Nanobody design against a DUF6314 domain-containing protein

A lysine on a loop, with an arginine directly beside it, marked one end of the site on this target, a DUF6314 domain-containing protein from Alteromonadaceae. From there the site extended across strands bearing hydrophobic side chains. All structures and binding outcomes described here were predicted by a model, and none was measured.

Target sequence: MNSNNSTGRDLETAATSGNGSPSCLEDFVGAWQLNRQILQSSGEAFLFKGQANFTWSDSHLLYHESGLVTAPDGRALQAERTYLWRQQASGKIDVLFDDNRYFHTFSTAEPRAEHLCGDDHYVVNYVIDHWPRWESTWQVTGPRKDYKMISLYQRA

Starting nanobody: DVQLVESGGGLVQPGGSLRLSCAASGRTLSSDDMGWFRQAPGKAREFVVAISSGGTTYDAVSLEGRFTISRDNAKNTVYLQINSLRPEDTAVYYCASEALLDFGLVLYEEGFRYWGQGTLVTVSS

In silico complex, binder last:
């Protein structure tokens, strides 16, 4: 029995333990369990349960999520979406839609952003100080929209 | 002001594939939610798929993933890819744009402001 193999695995496991907040895109890499509530102004909620994955694609992370949305009337929908995440030299994180349109920019120091799409106003707040558990909350308001999306992420 | 024109319908055999197009004019596509609905003879119009302005897609679980929506903002066009066609997919397919109410209403025809005239898909052996 060679003793070298056992020692290396123990050190590697201890070195990957994280606390506090993420410091760079690399910290997001991998698979996440995702649970989301989509709260309508009426008080009705749509529930999402699924998974998200961050994988490298050249110089950016490809964010892909998919899962099942349950409507208040019990109807089920498969939902999926894709974003591109990239890090600026400054350390800020840009998020783009999958067609490369700009979405928003945030940083771990200022984990909030906003985006205007037509007459609709999107505001996001990230809660990343209990890493590797993290959240995003979107508040969406506009002439025809008024809802809140709360997304909870944890390692798969 | 907004006009939606579907195309690509026709007669296909079971197991085949078909791509429908919906060309939009006016100021809608990149800031708009889009959907496809269908109406079989004697049936109510039903939700098939939708894509949000931000690219999130939704599809009815009952359709077993055979229907895929995509969008080309440069062409102001939305597509519906239909695979593994079955006779029960025979219907008039409608494109819809601009959700009228809160999130989730894109599942219902009442949730969209603009509608195309429809394109007929017939699946027969």
């Amino acid at each position: 029995m060679n003793s070298n193999n056992s020692t290396g695995r123990d050190l590697e496991t201890a070195a990957t333990s994280g606390n506090g907040s993420p410091s760079c895109l690399e910290d997001f890499v991998g698979a996440w369990q995702l649970n989301r509530q989509i709260l309508q102004s009426s008080g009705e909620a749509f529930l999402f349960k699924g998974q998200a994955n961050f994988t490298w694609s050249d110089s950016h992370l490809l964010y892909h999520e998919s899962g099942l949305v349950t409507a208040p009337d019990g109807r089920a929908l498969q939902a999926e979406r894709t974003y591109l995440w990239r890090q600026q030299a400054s350390g800020k994180i840009d998020v783009l839609f999958d067609d490369n349109r700009y979405f928003h920019t945030f940083s771990t120091a200022e984990p909030r952003a906003e985006h205007l799409c037509g007459d609709d106003h999107y505001v996001v707040n990230y809660v990343i100080d209990h890493w590797p558990r993290w959240e995003s909350t979107w508040q969406v308001t506009g002439p025809r929209k008024d809802y809140k999306m709360i997304s909870l992420y944890q390692r798969a | 002001d907004v006009q939606l024109v579907e195309s690509g319908g026709g007669l296909v055999q079971p197991g085949g594939s078909l791509r429908l197009s919906c060309a939009a004019s006016g100021r809608t596509l990149s800031s708009d939610d889009m959907g496809w609905f269908r109406q079989a003879p004697g049936k109510a119009r039903e939700f098939v798929v939708a894509i949000s302005s931000g690219g999130t897609t939704y599809d009815a679980v009952s359709l077993e993933g055979r229907f895929t929506i995509s969008r080309d903002n440069a062409k102001n066009t939305v597509y519906l890819q239909i695979n593994s066609l079955r006779p029960e997919d025979t219907a008039v397919y409608y494109c819809a744009s601009e959700a009228l109410l809160d999130f989730g209403l894109v599942l219902y025809e009442e949730g969209f402001r603009y509608w195309g005239q429809g394109t007929l898909v017939t699946v027969s052996s």

Residues are numbered sequentially along each chain, without an antibody numbering scheme. Initially, the binder's Asp33 in CDR1 formed a salt bridge with target Lys145. CDR2 paired backbone to backbone with target Gln78 and Glu80, while CDR3 reached target Ile38, Phe46, Arg144 and Tyr147. Each mutant was made from, and compared with, the best design so far, called the working design.

(1) S31A+D33K gave a large predicted loss. Binder Ser31 had only grazed target Cys117, whereas Asp33 had paired with target Lys145. The mutant could not be placed with confidence, plausibly because a lysine now faced another positive charge.

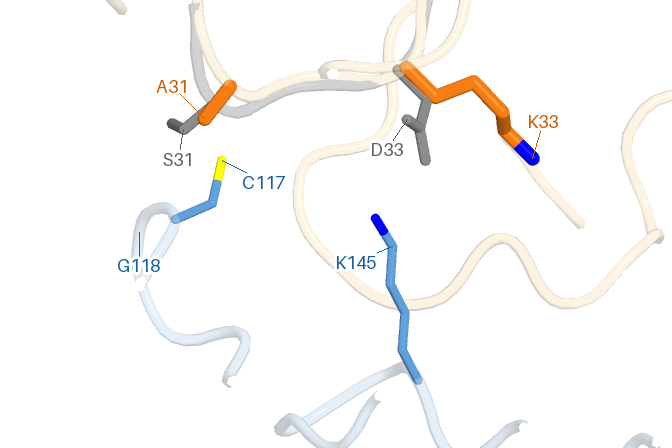
S31A+D33K laid onto the earlier pose, with old side chains in gray, new ones in orange and target Cys117, Gly118 and Lys145 in blue. Dashes in these pictures mark polar contacts in a single prediction; the description keeps to bonds found in a majority of the models.

(2) S31T+A99G+F103G+G111D was computed to be favorable and became the working design. In CDR3, the new Asp111 made a backbone hydrogen bond to target Arg144, whose charge may suit a nearby acid. Binder Gly103 gave up most of the phenylalanine's packing against target Ile38 and Tyr147, so that ring appeared dispensable. Binder Thr31 and Gly99 made little or no contact, and no single change could be credited.

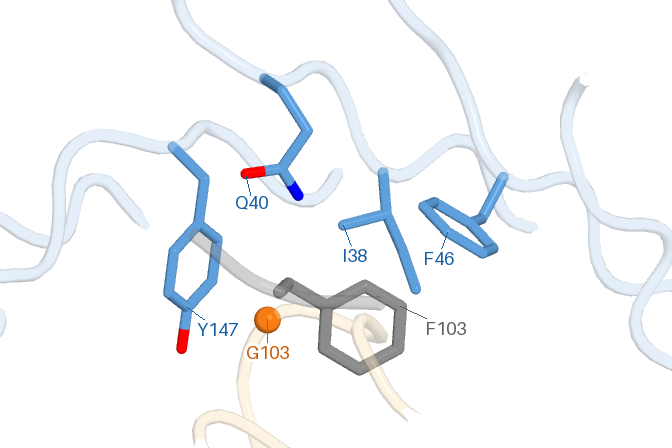
F103G with target Ile38, Gln40, Phe46 and Tyr147.

(3) T56K+G104S was predicted to be severely damaging, and no reliable pose emerged. Thr56 in CDR2 had rested on target Arg81, which might repel a lysine. Gly104 in CDR3 had lain close to target Ile38 and Phe46, where even serine might restrict the loop.

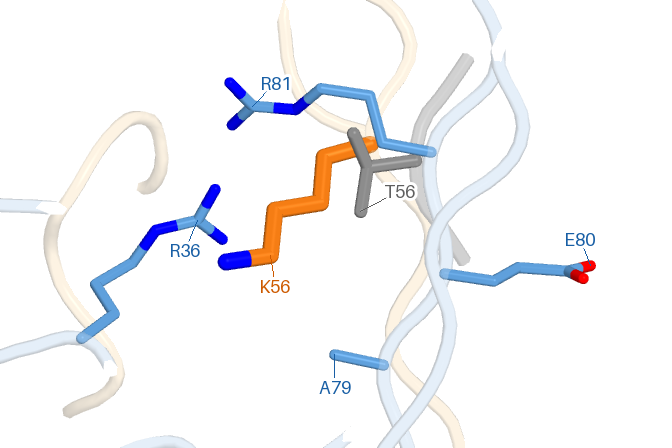
T56K with target Arg36, Ala79, Glu80 and Arg81.

(4) G55L+D59L+G103S+L105F was predicted to be tolerated, without improvement, and was not retained. Binder Phe105 extended the leucine's packing on target Phe46 to Ile38, Gln40 and Tyr147. Binder Ser103 hydrogen-bonded to target Arg81, and binder Leu59 preserved the backbone pairing with target Gln78. Binder Leu55 now lay against target Asp98 and Asp99, poor partners for a hydrocarbon, which may have offset any benefit.

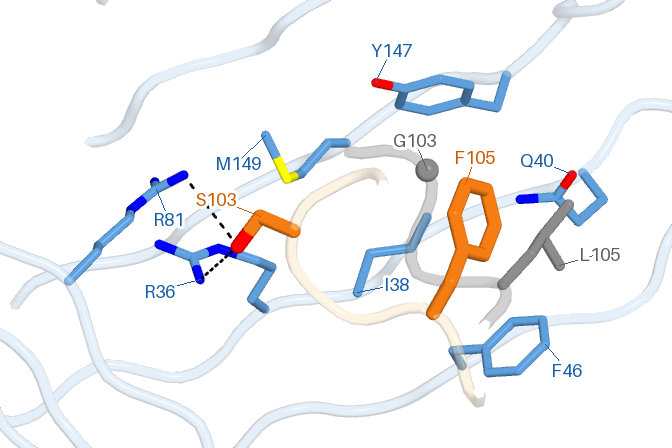
L105F and G103S with target Ile38, Gln40, Phe46, Arg81, Tyr147 and Met149.

(5) A large predicted loss followed S53E+T56I+E98S+Y108Q, and the pose shifted. In CDR2, Ser53 had made a backbone hydrogen bond to target Arg101, whereas the glutamate sat near target Asp120, a likely source of repulsion. Binder positions 98 and 111 both lost their backbone bonds to target Arg144. Binder Ile56 still packed on target Arg81, and Gln108 made only glancing contacts.

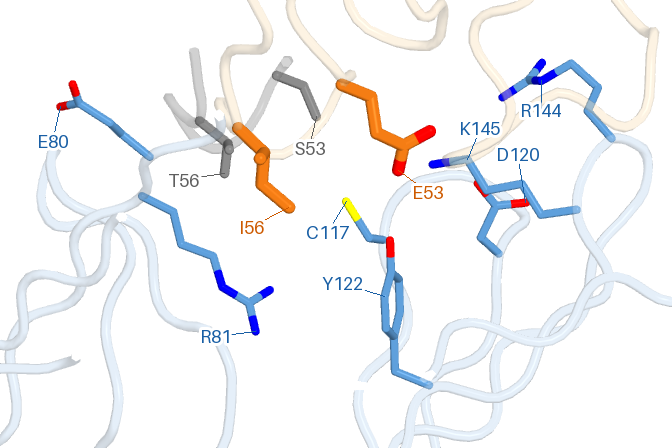
S53E and T56I with target Glu80, Arg81, Asp120, Arg144 and Lys145.

(6) T57I+D59Q+D102L was computed to be neutral and was set aside. Binder positions 57 and 59 kept their bonds to target Glu80 and Gln78, as expected of pairing through the main chain. In CDR3, Leu102 packed on target Gln40 where the aspartate had met Tyr147, while binder Asp111 lost its bond to target Arg144.

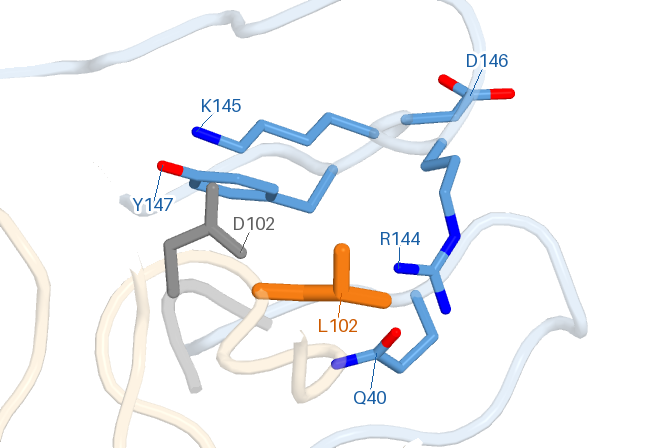
D102L, with the old binder laid onto the new pose, near target Gln40, Arg144 and Tyr147.

(7) T56S+L100I+L101V produced a predicted gain, and all three changes were carried forward. In CDR3, Ile100 packed on target Lys145 as well as Arg144, the leucine's partner. Its branched side chain may have fitted better against their aliphatic stems, although it was not tested alone. Binder Ser56 stayed on target Arg81, Val101 made no steady contact, and Thr31 settled against target Cys117.

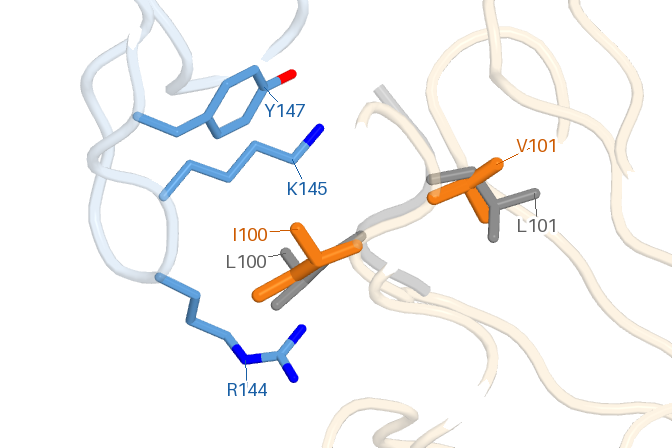
L100I and L101V with target Arg144, Lys145 and Tyr147.

(8) D33N+Y58R+I100Q+L107V was computed to be strongly unfavorable. The pose moved, and neutral Asn33 lost the salt bridge to target Lys145. Binder Arg58 kept target Ala79 but left Leu77, Gln100 left target Arg144 and Lys145, and the shorter Val107 no longer reached target Arg75 or Leu77. Losing both the charge pair and this hydrophobic packing probably accounted for the result.

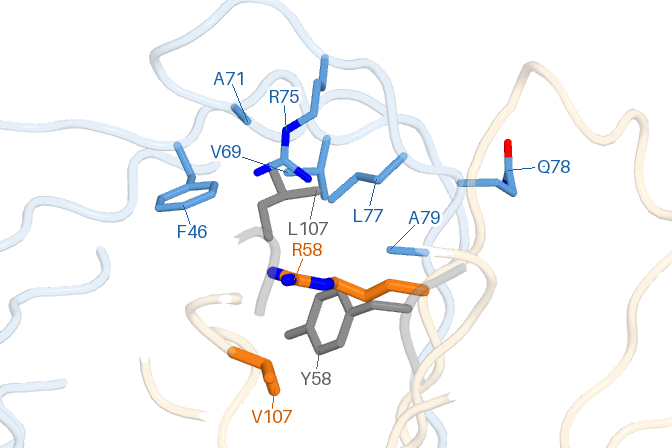
Y58R and L107V with target Phe46, Val69, Arg75, Leu77 and Ala79.

(9) For D102M+L105Y, the predicted loss was large. Binder Asp102 had packed on and hydrogen-bonded to target Tyr147, while methionine made a backbone bond there and reached target Phe97, Phe103, His115 and Tyr122. Binder Tyr105 kept target Phe46 but exchanged Gln40 for Ile38 and Val69. These broader contacts did not explain the loss.

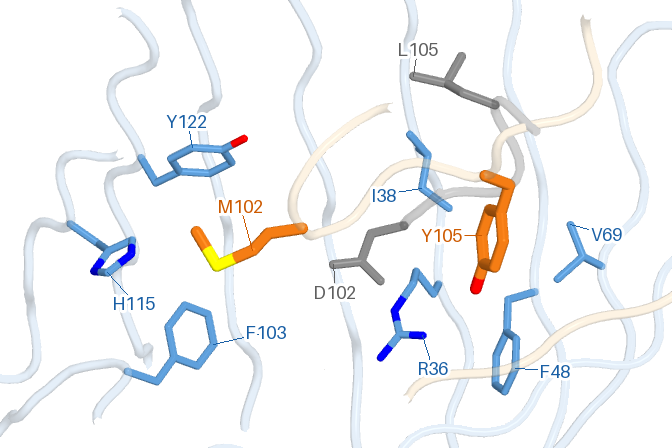
L105Y and D102M, with the old binder laid onto the new pose, near target Ile38, Val69, Phe103, His115 and Tyr122.

(10) Y58F+L105I was predicted to be tolerated but left the working design in place. Without its hydroxyl, binder residue 58 kept target Ala79 and lost Leu77. Binder Ile105 added target Ile38 to the leucine's contacts with Gln40 and Phe46, suggesting that this patch accepted more than one hydrophobic shape.

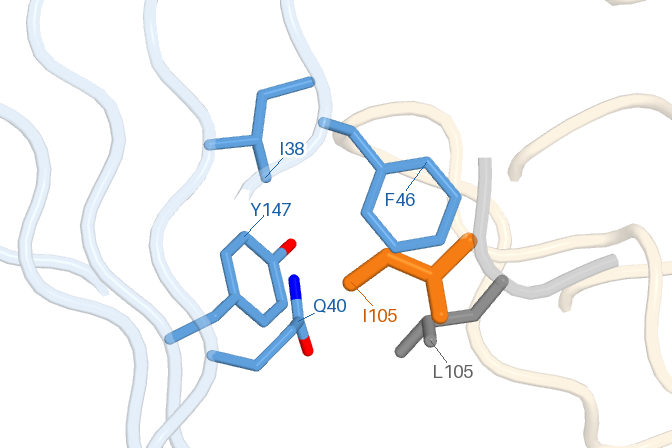
L105I with target Ile38, Gln40, Phe46 and Tyr147.

(11) T57G+G104R was computed to be markedly unfavorable. Binder Gly57 still paired with target Glu80, and Arg104, like the glycine before it, only brushed the surface around target Phe46. Elsewhere, binder Ser53 and Val61 lost backbone bonds to target Arg101 and Ala76, and Ile100 left target Lys145. A looser CDR2 strand or a crowded CDR3 could have caused this rearrangement.

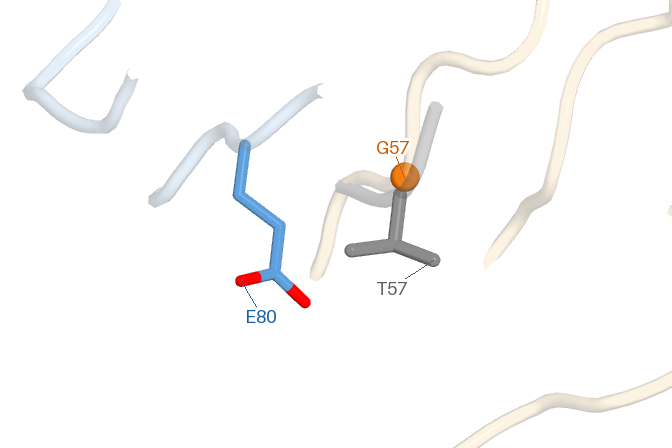
T57G with target Glu80.

(12) V106A+F112Y was predicted to be advantageous and was adopted. Before and after, these CDR3 positions made only marginal contact with target Leu77 and Arg144, respectively. However, binder Tyr58 gained a hydrogen bond to target Arg81, and Ile100 gained packing on target Tyr147. The benefit was therefore probably indirect, perhaps through the seating of the loop.

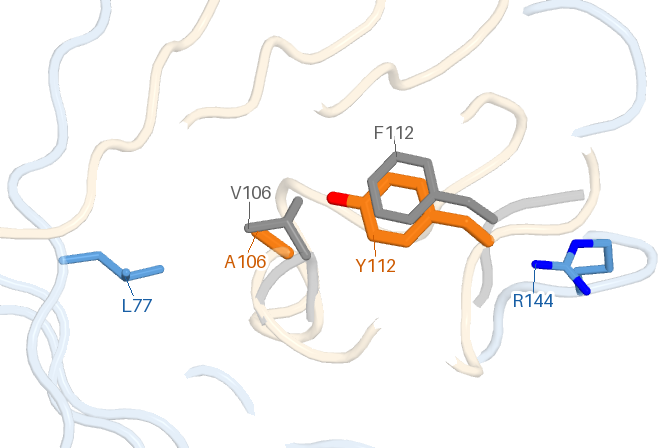
V106A and F112Y with target Leu77 and Arg144.

(13) S56N+I100L+Y108F+E110D led to a large predicted loss. Binder Asn56 lacked the serine's hydrogen bond to target Arg81, and Leu100 packed on target Arg144 and Lys145 but no longer on Tyr147. Binder Phe108 lay on target Arg75 rather than Phe46, while position 110 remained out of contact. Though chemically conservative, the changes together apparently disturbed a close fit.

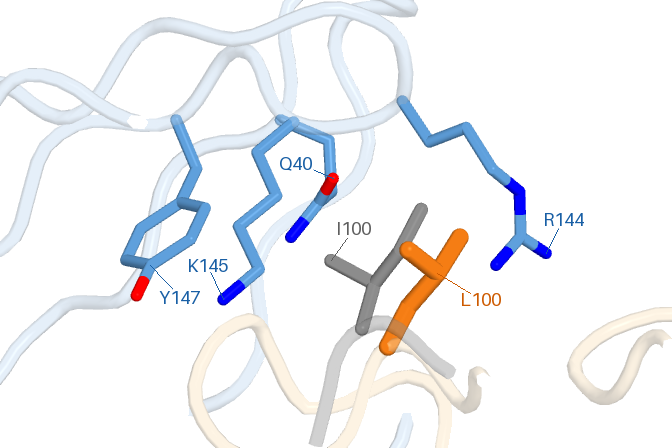
I100L with target Gln40, Arg144, Lys145 and Tyr147.

(14) S30M+D59Y brought neither a predicted gain nor a loss, and was not kept. In CDR1, methionine gave up the serine's backbone bond to target Arg101. Binder Tyr59 maintained the pairing with target Gln78, again suggesting that its side chain mattered little, although framework Val61 lost its bond to target Ala76.

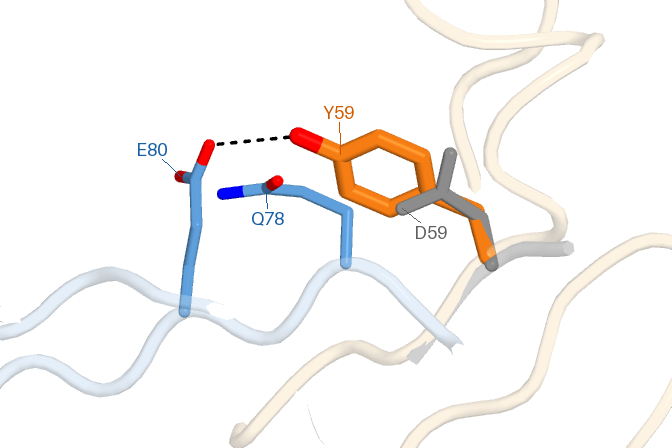
D59Y with target Gln78 and Glu80.

(15) T31M+T57D+G104R was predicted to be highly damaging. Binder Asp57 kept the backbone pairing but placed a negative charge beside target Glu80, and Met31 loosened the contact with target Cys117. Binder Arg104 again gained no firm contact, and Ser56 and Tyr58 both lost their hydrogen bonds to target Arg81. Repulsion and a crowded CDR3 may both have contributed.

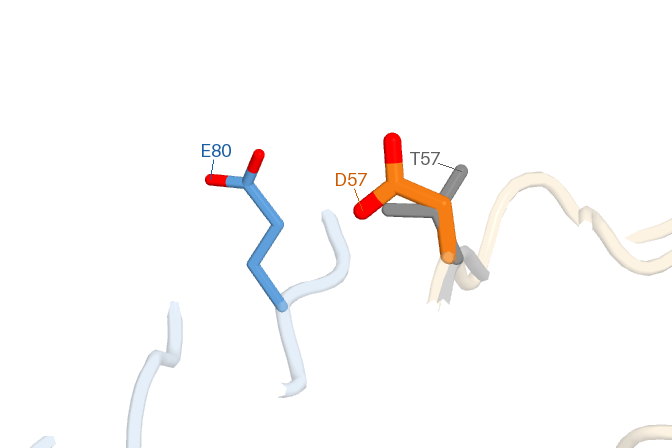
T57D with target Glu80.

(16) E98W+G104Y+Y112Q+R113Q incurred a large predicted loss. Binder Trp98 packed on target Arg144 in place of the glutamate's backbone bond, and the two glutamines made little or no contact. Binder Tyr104 filled space against target Ile38, Phe46 and Val69, yet Ser56 and Tyr58 again lost their bonds to target Arg81. The added bulk may have displaced CDR2.

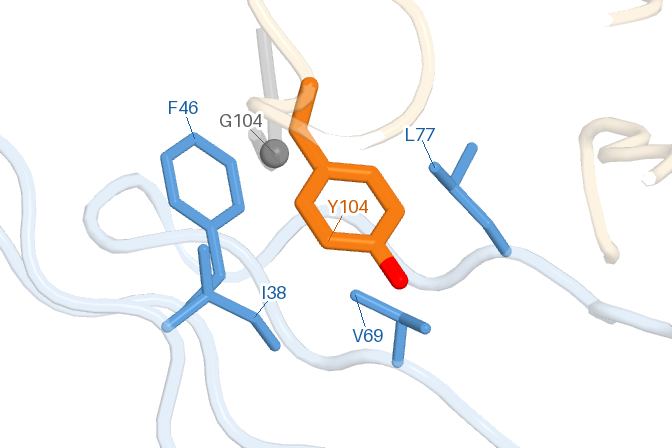
G104Y with target Ile38, Phe46, Val69 and Leu77.

The best design overall was mutant 12, which carried S31T+T56S+A99G+L100I+L101V+F103G+V106A+G111D+F112Y. Its interface was modelled with confidence and represented a large predicted gain over the start.

Final nanobody: DVQLVESGGGLVQPGGSLRLSCAASGRTLSTDDMGWFRQAPGKAREFVVAISSGGSTYDAVSLEGRFTISRDNAKNTVYLQINSLRPEDTAVYYCASEGIVDGGLALYEEDYRYWGQGTLVTVSS

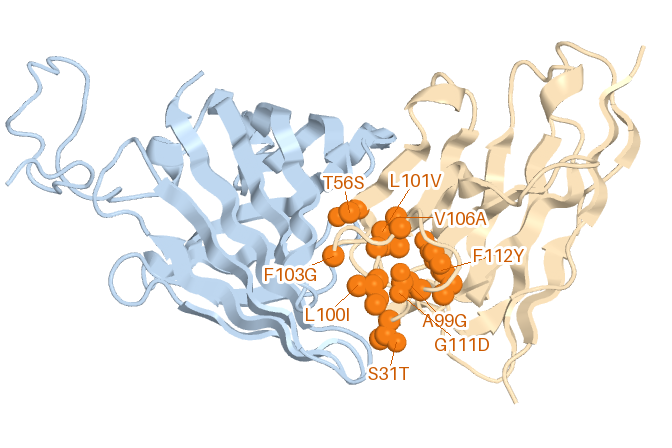
The final complex, with the target in pale blue, the binder in pale orange and side chains that differ from the start as orange spheres.

Because the changes came in groups, the preferences of this target remain inferences. At its basic loop, the predictions favored binder Asp33 opposite target Lys145, acidic residues at 98 and 111 near target Arg144, and Ile100 against target Lys145 and Tyr147. Along the target strand from Ala76 to Glu80, they favored backbone pairing by binder residues 57, 59 and 61, with wide side-chain freedom at 59. Target Arg81 was best met by a small hydroxyl residue at binder position 56, with Tyr58 and Asp102. The patch around target Phe46 and Leu77 suited hydrophobic binder residues: framework Phe47, Leu107, Tyr108, and leucine, isoleucine or phenylalanine at 105.

The predictions disfavored mutants that put like charges together, through lysine at binder position 33 or 56 or an acid at 53 or 57. Every mutant that replaced binder Gly104 was also computed to be unfavorable, and additional contacts alone did not reliably bring a predicted gain.